The binder covers a largely helical face of the target, an acyl carrier protein from Streptomyces sp. CB03238 (the sequence may be one domain of it). This face mixes two characters: greasy side chains along the helices, and acidic ones beside and between them. Acyl carrier proteins shuttle growing acyl chains between the enzymes that build fatty acids and polyketides. Every structure and every outcome described here is a computed judgement of interface quality, and nothing has been tested in the laboratory.

Target sequence: MSAAPAGATWSRRERPAPDNLDTPLSDGSSQMTASDITDSRPGTAAGAAAAKAANLELMASLIAEITGLPKNAVVPEADLVDDLYIDSVAKIELMVACETRFGVQIPDEVVNELRDVEAVLDYLAEHKAAS
Starting binder, 94 residues: DDDDDRRARRRVTMLLRRFLRKAEDDDDLDYDEDDEDFLRDLVEQFQAILDENPNAEVRDYIERLLQRFGNFAFRHFRHSELVRRFARLLSEIL

The predicted pose of the binder on its target:
Amino acid sequence: MSAAPAGATWSRRERPAPDNLDTPLSDGSSQMTASDITDSRPGTAAGAAAAKAANLELMASLIAEITGLPKNAVVPEADLVDDLYIDSVAKIELMVACETRFGVQIPDEVVNELRDVEAVLDYLAEHKAAS
Amino acid sequence: DDDDDRRARRRVTMLLRRFLRKAEDDDDLDYDEDDEDFLRDLVEQFQAILDENPNAEVRDYIERLLQRFGNFAFRHFRHSELVRRFARLLSEIL
Repeated sequence: MSAAPAGATWSRRERPAPDNLDTPLSDGSSQMTASDITDSRPGTAAGAAAAKAANLELMASLIAEITGLPKNAVVPEADLVDDLYIDSVAKIELMVACETRFGVQIPDEVVNELRDVEAVLDYLAEHKAAS
Repeated sequence: DDDDDRRARRRVTMLLRRFLRKAEDDDDLDYDEDDEDFLRDLVEQFQAILDENPNAEVRDYIERLLQRFGNFAFRHFRHSELVRRFARLLSEIL
């Protein structure tokens, strides 16, 4: 059994960062491709870009579920109000979901400063790393 | 049941939007018996939703949503007696 079942993905706190787990078990003598292994290492330029892309994908899923818009409408420059039609209730729902999924806190006074998807992603990256 | 979970969340957000529309209109009038009946009905519906959903994760999500919405409403409509009572009632059922 090479990996833990994905069933754990919705049990508690989800994160795409089990790189230390793998369970390292990949003590096989075979060489792995870079695309399979290297994208989970935060702290490098490539790792930061991979983390942001993963966060965008998760954010797109959250926003699509909350708003009913297709996931491809969720681009970094999309204005939460003007482009995604996120009203006060949807924004609070999004912030609660982000706190749960990303393990951060987003105070109410910060919420008003987050005008587009990229602002939210940047906040998450800054505060996830600071913890 | 995933469909039940999604329905519960949707019912909660619908009720919150209904409250917001009421709160935005209420600045014209003092708190009265119609406002009290509205809040009582709304809180009863939130309680029913929480009682009907056995999924602990969704219940926790809804409770966090309600709690944070109450704080938002209290700060956003700080001179509204309707909102003050709503925030207090939410804190009591959570």

On the target, Ile66, Val89, Ile92, Val96 and Ala97 supply greasy surface, while Glu65, Asp87, Glu93, Glu99 and Asp108 supply negative charge. Trp10 sits in a loop at the edge. The starting binder meets this face mainly with helices 1 and 3. From helix 1, Arg9 pairs with target Glu65, Arg17 pairs with Asp87 and also touches Val89, and Thr13 and Leu16 rest on Val89. From helix 3, Tyr61 hydrogen-bonds to Glu93 and lies over Val96 and Ala97, Arg64 hydrogen-bonds to Thr100, Leu65 covers Ile92 and Glu93, and Phe72 covers Ser88 and Ile92. Arg68 forms salt bridges with Glu99 and Asp108 and hydrogen-bonds to the backbone of Ile106. This design is the first current lead.

Trial 1 makes two mutations in helix 1, p.Arg9Val and p.Arg17Met. When they are introduced into the current lead, predicted binding to the target declines sharply, and the lead stays. In the lead, Arg9 pairs with target Glu65 and Arg17 with Asp87. The variant's model settles on no trustworthy placement, so no new contacts can be read. Both mutations replace a positive charge facing an acid with a neutral side chain, which probably costs attraction; the trial cannot divide the loss between them.

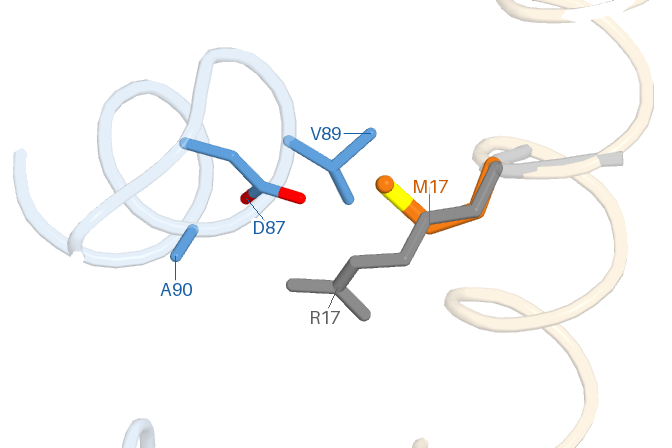
Close-up of p.Arg17Met laid onto the earlier pose, with the old side chain gray, the new one orange, and target Asp87, Val89 and Ala90 blue. These views use one predicted model apiece and draw its polar contacts as dashes; only those that persist from model to model count as bonds in the text.

Trial 2 pairs p.Leu16Tyr in helix 1 with p.Phe72Leu in helix 3. Checked in silico, the pair looks like a severe binder downgrade, and the lead stays. Leu16 rests on target Val89, and Phe72 on Ser88 and Ile92. The variant again yields no dependable pose. One mutation adds bulk and a hydroxyl beside a valine, the other removes an aromatic ring, and either change may upset the fit.

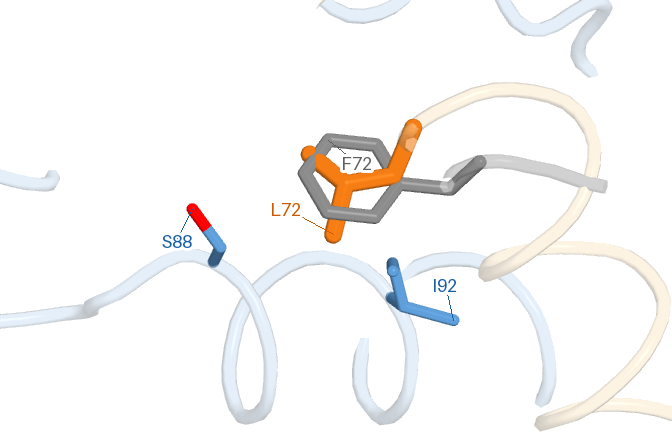
Close-up of p.Phe72Leu laid onto the earlier pose, with target Ser88 and Ile92.

Trial 3 combines p.Thr13Asn in helix 1 with p.Phe69Glu in helix 3. The predicted binding outlook is strongly negative, and the lead stays. Thr13 touches target Val89, while Phe69 only grazes Val89 and Ile92. No reliable docked arrangement emerges for the variant. A plausible reason is that a charged glutamate is poorly suited to a greasy patch, though the asparagine may share the blame.

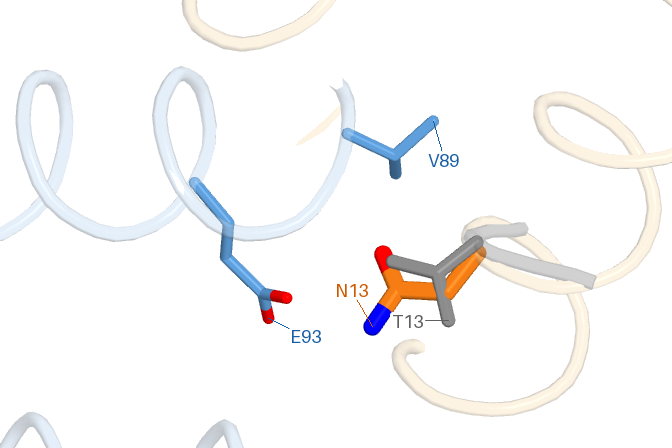
Close-up of p.Thr13Asn laid onto the earlier pose, with target Val89 and Glu93.

Trial 4 carries four mutations: p.Thr13Arg in helix 1, p.Glu57Arg and p.Leu65Val in helix 3, and p.Arg84Asp in helix 4. When they are introduced into the current lead, predicted binding to the target improves, and all four are carried forward. Arg13 now covers target Ile66, Val89 and Glu93 and forms a salt bridge with Glu93. Val65 trades Ile92 and Glu93 for Val96, and positions 57 and 84 touch nothing steadily before or after. The binder also shifts: Phe69 reaches Ile92, Asn71 hydrogen-bonds to Asp108, and Ala87 meets Trp10, while Tyr61 gives up Val96 and Ala97 and Arg68 gives up Val96. The new charge pair at Glu93 is a likely contributor, but the four mutations are not separated.

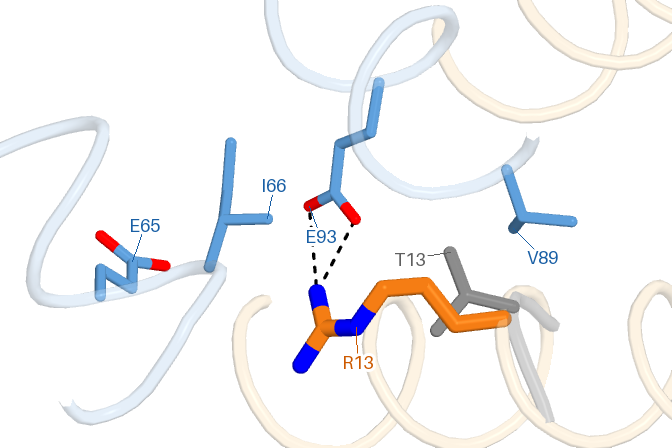
Close-up of p.Thr13Arg in the new pose with the old binder laid onto it, showing target Glu65, Ile66, Val89 and Glu93.

Trial 5 introduces p.Phe72Glu in helix 3 and p.Arg88Met in helix 4. Checked in silico, the pair looks like a wash, and the lead stays. Phe72 had covered target Ser88 and Ile92; Glu72 instead places a negative charge near Asp108. Position 88 has no steady target contact in either version, and Arg64 gains a hydrogen bond to Thr100. Losing the ring and bringing two like charges together would be expected to hurt, so the contacts do not really explain the level result.

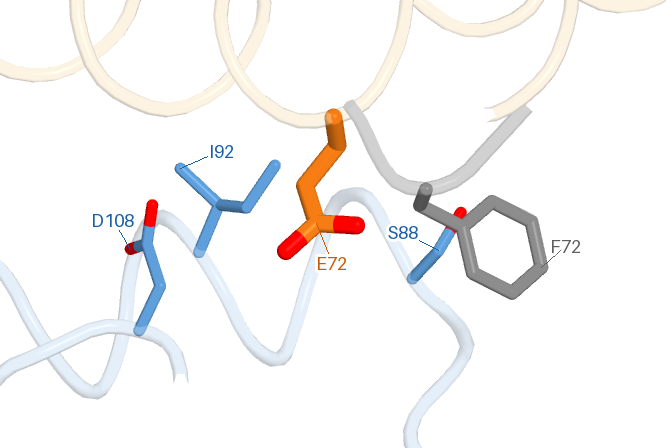
Close-up of p.Phe72Glu, with target Ser88, Ile92 and Asp108.

Trial 6 makes four mutations: p.Arg6Ile and p.Leu16Trp in helix 1, and p.Tyr61Arg and p.Phe72Gln in helix 3. The predicted binding outlook is strongly negative, and the lead stays. Ile6 still touches target Glu65 but loses Arg6's salt bridge with it. Trp16 scarcely reaches Val89, which Leu16 covered. Arg61 gives up Tyr61's contacts with Glu93 for a salt bridge with Glu65, and Gln72 keeps Ile92 but not Ser88. The pose moves, and Arg13 and Arg68 pick up a few contacts. A wider side chain at 16 may fit Val89 poorly, but with four changes no single cause can be named.

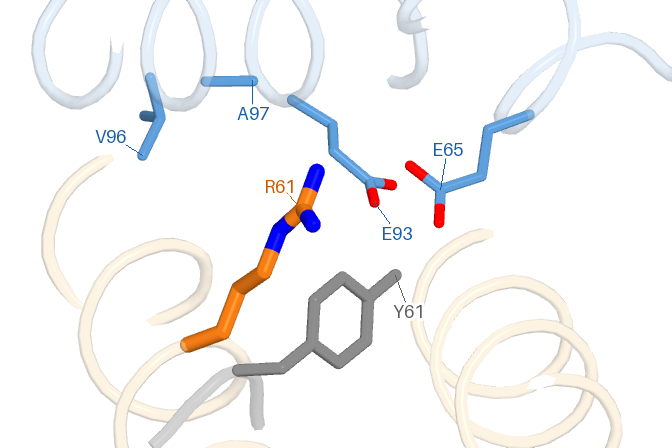
Close-up of p.Tyr61Arg, with target Glu65, Glu93, Val96 and Ala97.

Trial 7 joins p.Arg13His and p.Leu16Val, both in helix 1. When they are introduced into the current lead, predicted binding to the target declines sharply, and the lead stays. Arg13 had covered target Ile66, Val89 and Glu93 and paired with Glu93, while Leu16 rested on Val89. The variant has no pose firm enough to interpret. Valine is shorter than leucine and may leave Val89 less well covered, but the histidine changes at the same time.

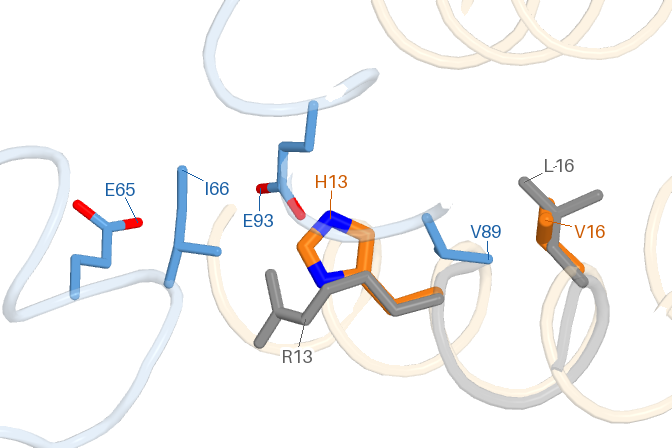
Close-up of p.Arg13His and p.Leu16Val laid onto the earlier pose, with target Glu65, Ile66, Val89 and Glu93.

Trial 8 brings together p.Arg13Tyr in helix 1, p.Arg64Lys and p.Val65Ile in helix 3, and p.Leu90Val in helix 4. Checked in silico, the set looks like a severe binder downgrade, and the lead stays. The modelled binder adopts a different pose in which none of the four positions keeps a steady target contact. Gone are Arg13's salt bridge with Glu93, the contacts of Arg64 and Val65 with Val96, and Leu90's contact with Trp10. Tyrosine cannot replace arginine's positive charge, which may matter, but the trial does not isolate it.

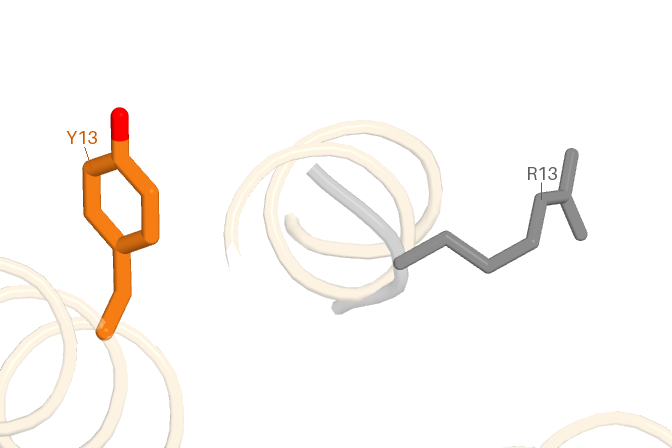
Close-up of p.Arg13Tyr in the new pose with the old binder laid onto it; no target residue lies close enough to be drawn.

Trial 9 sets p.Val65Ser in helix 3 beside p.Ala87Leu in helix 4. The predicted binding outlook is strongly negative, and the lead stays. Val65 had covered target Val96; Ser65 only brushes Ile92 and Val96. Leu87 loses the contact Ala87 made with Trp10, and Leu90 loses its own contact there. Tyr61 gains Val96 as the pose shifts. Serine is small and polar, a likely poor match for this greasy spot, though the change at 87 may also contribute.

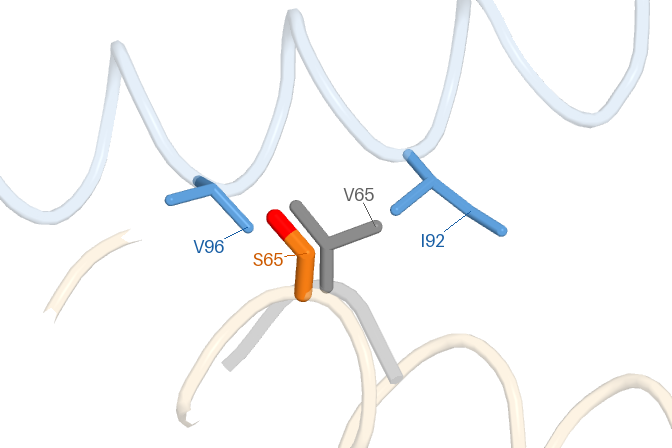
Close-up of p.Val65Ser, with target Ile92 and Val96.

Trial 10 returns to position 13 with p.Arg13His, now alongside p.Leu94Phe near the binder's end. When they are introduced into the current lead, predicted binding to the target holds steady, and the lead stays. His13 covers Val89, Ala90 and Glu93 and hydrogen-bonds to Glu93, replacing arginine's salt bridge and its contact with Ile66. Phe94 only grazes Thr9. With the pose shift, Tyr61 gains Val96, Val65 gains Glu93 and Phe69 gains Val89. Histidine can still offer Glu93 a polar partner, which may be why little is lost.

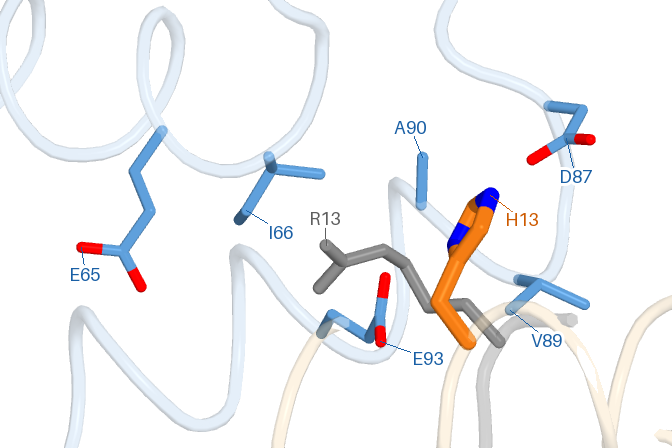
Close-up of p.Arg13His, with target Glu65, Ile66, Asp87, Val89, Ala90 and Glu93.

Trial 11 makes two mutations in helix 3, p.Phe69Thr and p.Arg75Pro. Checked in silico, the pair looks like a severe binder downgrade, and the lead stays. Phe69 had covered target Ile92, which Thr69 hardly reaches. Arg75's faint contact with Asp108 disappears. Phe72 exchanges Ser88 for Val111, and Leu90 lets go of Trp10. Proline is poorly tolerated inside helices, so it may do as much damage as the lost ring.

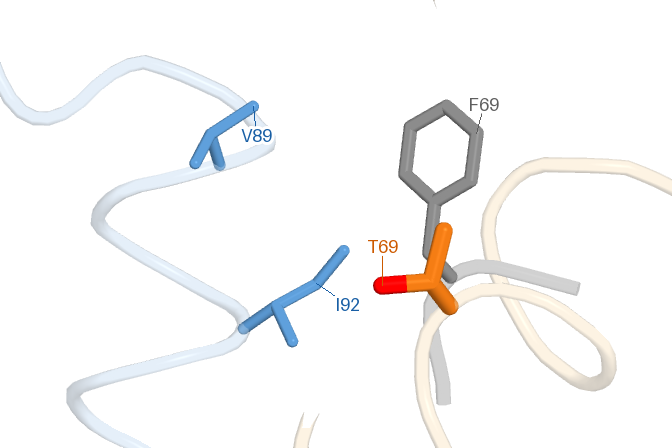
Close-up of p.Phe69Thr, with target Val89 and Ile92.

Trial 12 combines p.Arg13His in helix 1 with p.Arg68Asn in helix 3. The predicted binding outlook is strongly negative, and the lead stays. Arg68 had paired with target Glu99 and Asp108, hydrogen-bonded to the backbone of Ile106, and covered Ile92 and Met95. The variant gives no usable pose. Since His13 is tolerated in trial 10, suspicion falls on Asn68, which is shorter and uncharged, although the two mutations could also compound each other.

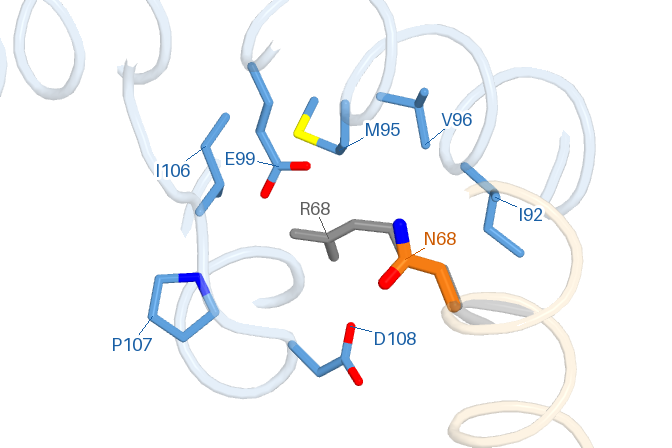
Close-up of p.Arg68Asn laid onto the earlier pose, with target Ile92, Met95, Val96, Glu99, Ile106, Pro107 and Asp108.

Trial 13 introduces p.Arg6Lys in helix 1 and p.Arg68Lys in helix 3. When they are introduced into the current lead, predicted binding to the target holds steady, and the lead stays. Lys6 still touches Glu65 but drops the salt bridge. Lys68 keeps the salt bridge with Glu99, the hydrogen bond to the backbone of Ile106, and Ile92 and Met95; it gains Val96 and loses the pairing with Asp108. Leu66 gains Trp10. Keeping a positive charge at 68 probably preserves most of what matters there.

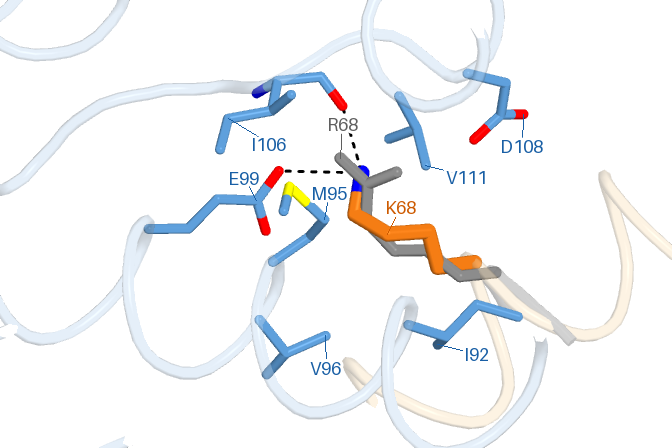
Close-up of p.Arg68Lys, with target Ile92, Met95, Val96, Glu99, Ile106, Asp108 and Val111.

Trial 14 pairs p.Arg17Glu in helix 1 with p.Gln67Met in helix 3. Checked in silico, the pair looks like a severe binder downgrade, and the lead stays. Glu17 still touches target Val89 but now sits near Asp87, so a salt bridge becomes two like charges. Met67 loses Gln67's contact with Trp10, and Leu90 loses Trp10 too, while Tyr61 gains Val96. The charge reversal is the likelier cause, though the change at 67 is not ruled out.

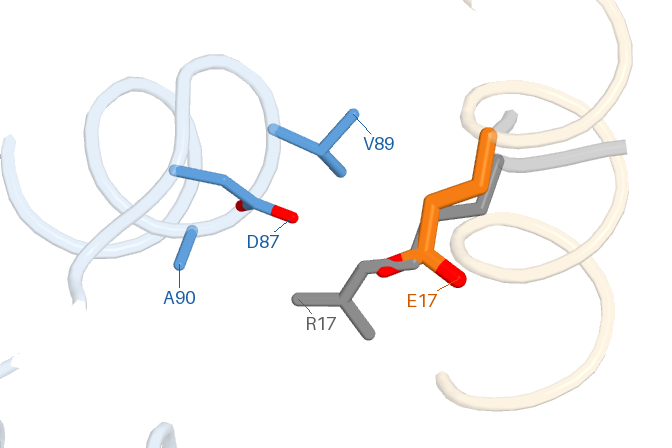
Close-up of p.Arg17Glu, with target Asp87, Val89 and Ala90.

Trial 15 places p.Arg64Tyr in helix 3 with p.Ala87Lys in helix 4. The predicted binding outlook is strongly negative, and the lead stays. Arg64 had rested on target Val96 and Ala87 on Trp10. The model finds no convincing placement for the variant. Both positions change size and charge together, so the contacts cannot say which one matters.

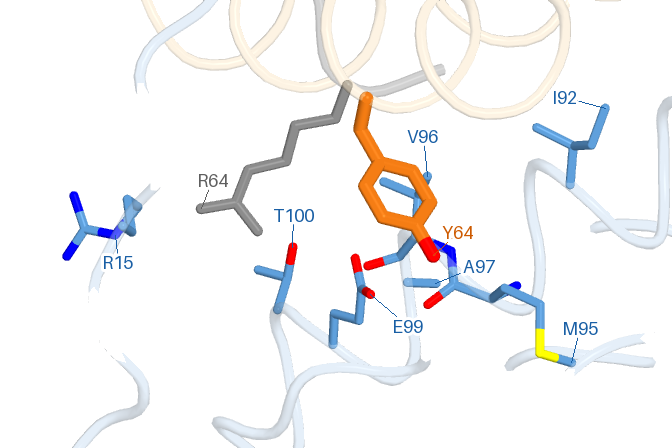
Close-up of p.Arg64Tyr laid onto the earlier pose, with target Arg15, Ile92, Met95, Val96, Ala97, Glu99 and Thr100.

Trial 16 makes four mutations: p.Arg13Asn in helix 1, p.Phe69His and p.Arg75Ala in helix 3, and p.Leu94Phe near the end. When they are introduced into the current lead, predicted binding to the target declines sharply, and the lead stays. Asn13 keeps Val89 and hydrogen-bonds to Glu93, but loses Ile66 and the salt bridge. His69 holds Ile92 and adds Val89. Ala75 loses a faint contact with Asp108, and Phe94 touches nothing steadily. In the shifted pose Val65 leaves Val96 and Phe72 leaves Ser88, though Tyr61 gains Val96 and Arg64 hydrogen-bonds to Thr100. Two arginines are lost facing acids, a plausible but unproven cause.

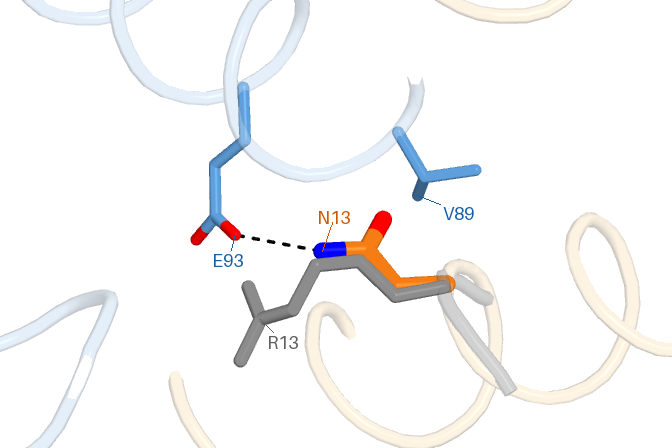
Close-up of p.Arg13Asn in the new pose with the old binder laid onto it, showing target Val89 and Glu93.

Trial 17 combines p.Glu63Leu, p.Leu66Asp and p.Gln67Glu in helix 3 with p.Leu90Phe in helix 4. Checked in silico, the set looks like a severe binder downgrade, and the lead stays. Most of the change falls around target Trp10: Gln67, Leu90 and Ala87 all lose contact with it, as does Leu66, which had only skimmed it. Position 63 has no steady contact before or after. Putting acidic side chains where a greasy one and a neutral one had met tryptophan may weaken this edge, but the shares are unknown.

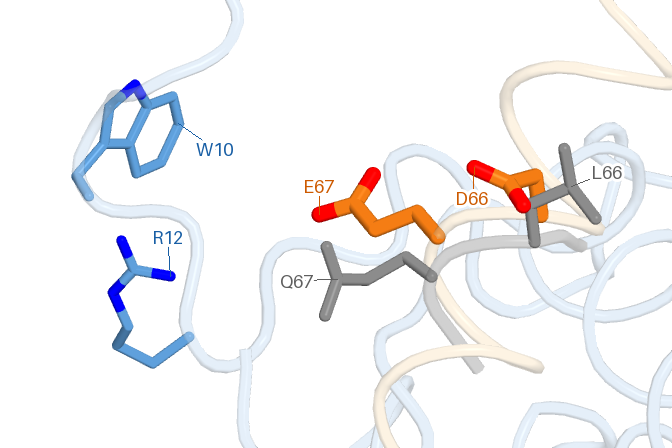
Close-up of p.Gln67Glu and p.Leu66Asp, with target Trp10 and Arg12.

Trial 18 makes p.Leu66Ile and p.Phe74Leu, both in helix 3. The predicted binding outlook is neutral, and the lead stays. Leu66 had only grazed target Trp10, and Phe74 only Gly7 and Ala8; neither replacement makes a steady contact. The pose shifts, but both mutations keep greasy side chains where little was being held, which fits the level result.

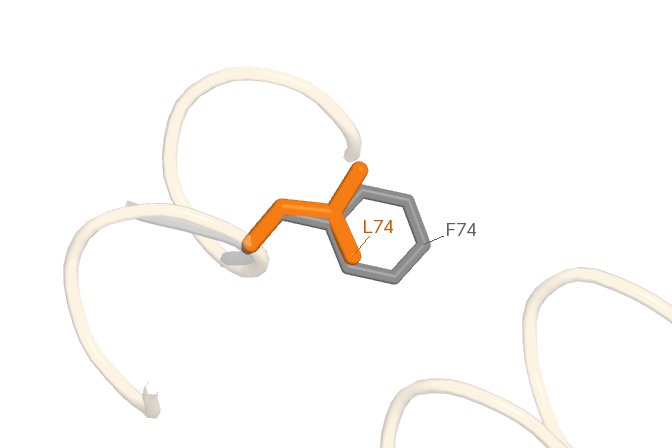
Close-up of p.Phe74Leu in the new pose with the old binder laid onto it; no target residue lies close enough to be drawn.

Trial 19 introduces p.Asp60Ser and p.Tyr61Phe, neighbours in helix 3. When they are introduced into the current lead, predicted binding to the target improves, and both are carried forward. Phe61 gives up tyrosine's hydrogen bond to Glu93 but covers Val96 and Ala97 as well as Glu93. Position 60 has no steady contact in either version. Arg64 gains a hydrogen bond to Thr100, while Leu90 loses Trp10. A ring without a hydroxyl probably suits the greasy surface here, although the serine could also contribute.

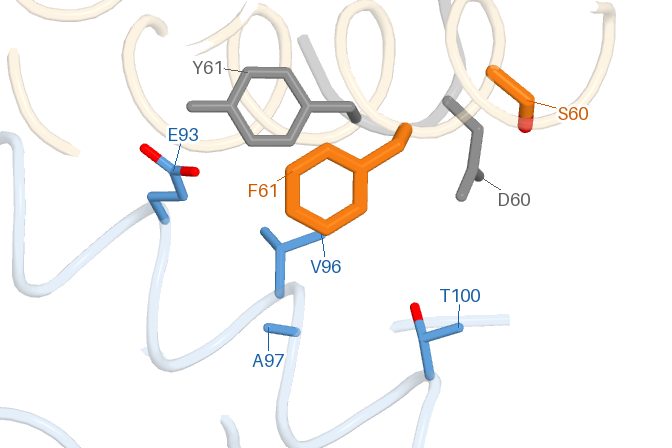
Close-up of p.Tyr61Phe and p.Asp60Ser, with target Glu93, Val96, Ala97 and Thr100.

The lead after trial 19 is the best design overall, predicted to be far better than the start. It carries p.Thr13Arg, p.Glu57Arg, p.Asp60Ser, p.Tyr61Phe, p.Leu65Val and p.Arg84Asp.

Final binder: DDDDDRRARRRVRMLLRRFLRKAEDDDDLDYDEDDEDFLRDLVEQFQAILDENPNARVRSFIERVLQRFGNFAFRHFRHSELVDRFARLLSEIL

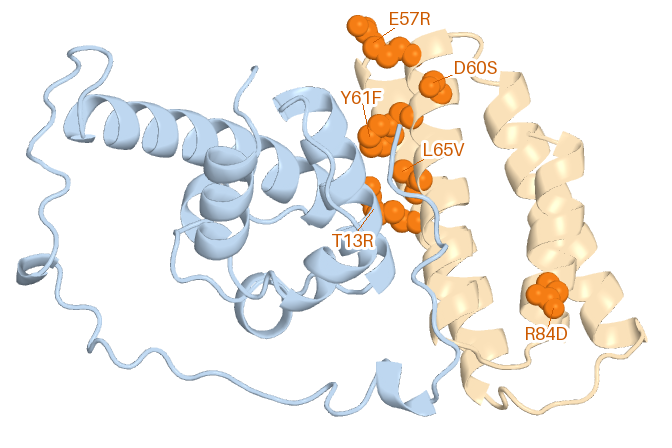
The whole final complex, with the target pale blue, the binder pale orange, and the side chains that differ from the start as orange spheres.

For the next binder to this target, the predictions favor a greasy strip flanked by positive charge. In helix 1, arginines at 9, 13 and 17 face Glu65, Glu93 and Asp87. Position 13 accepts histidine in one pairing, while asparagine and tyrosine appear only in failing combinations. At 17, neither a neutral nor an acidic replacement holds up, though each came with another change. Leu16 over Val89 is best kept: tyrosine, tryptophan and valine all sit in variants that fall sharply.

In helix 3, position 61 favors a phenylalanine against Val96 and Ala97, and 65 a compact greasy side chain such as valine. Phe69 on Ile92 is worth keeping, since glutamate, threonine and histidine all arrive with large predicted losses. Position 68 wants a long positive side chain, arginine or lysine, to reach Glu99 and the backbone of Ile106. Arg64, near Val96, Glu99 and Thr100, is also safer left alone. Phe72 covers Ser88 and Ile92, yet glutamate is tolerated there once, so its importance remains open.

Contacts with Trp10 look helpful but negotiable, as the final gain comes despite losing one from Leu90. The main things to avoid are acidic side chains facing the target's acids, small polar ones on its greasy strip, and proline within helix 3. Most of these lessons come from mutations made together, so single changes at 13, 16, 61 and 69 would sharpen them most.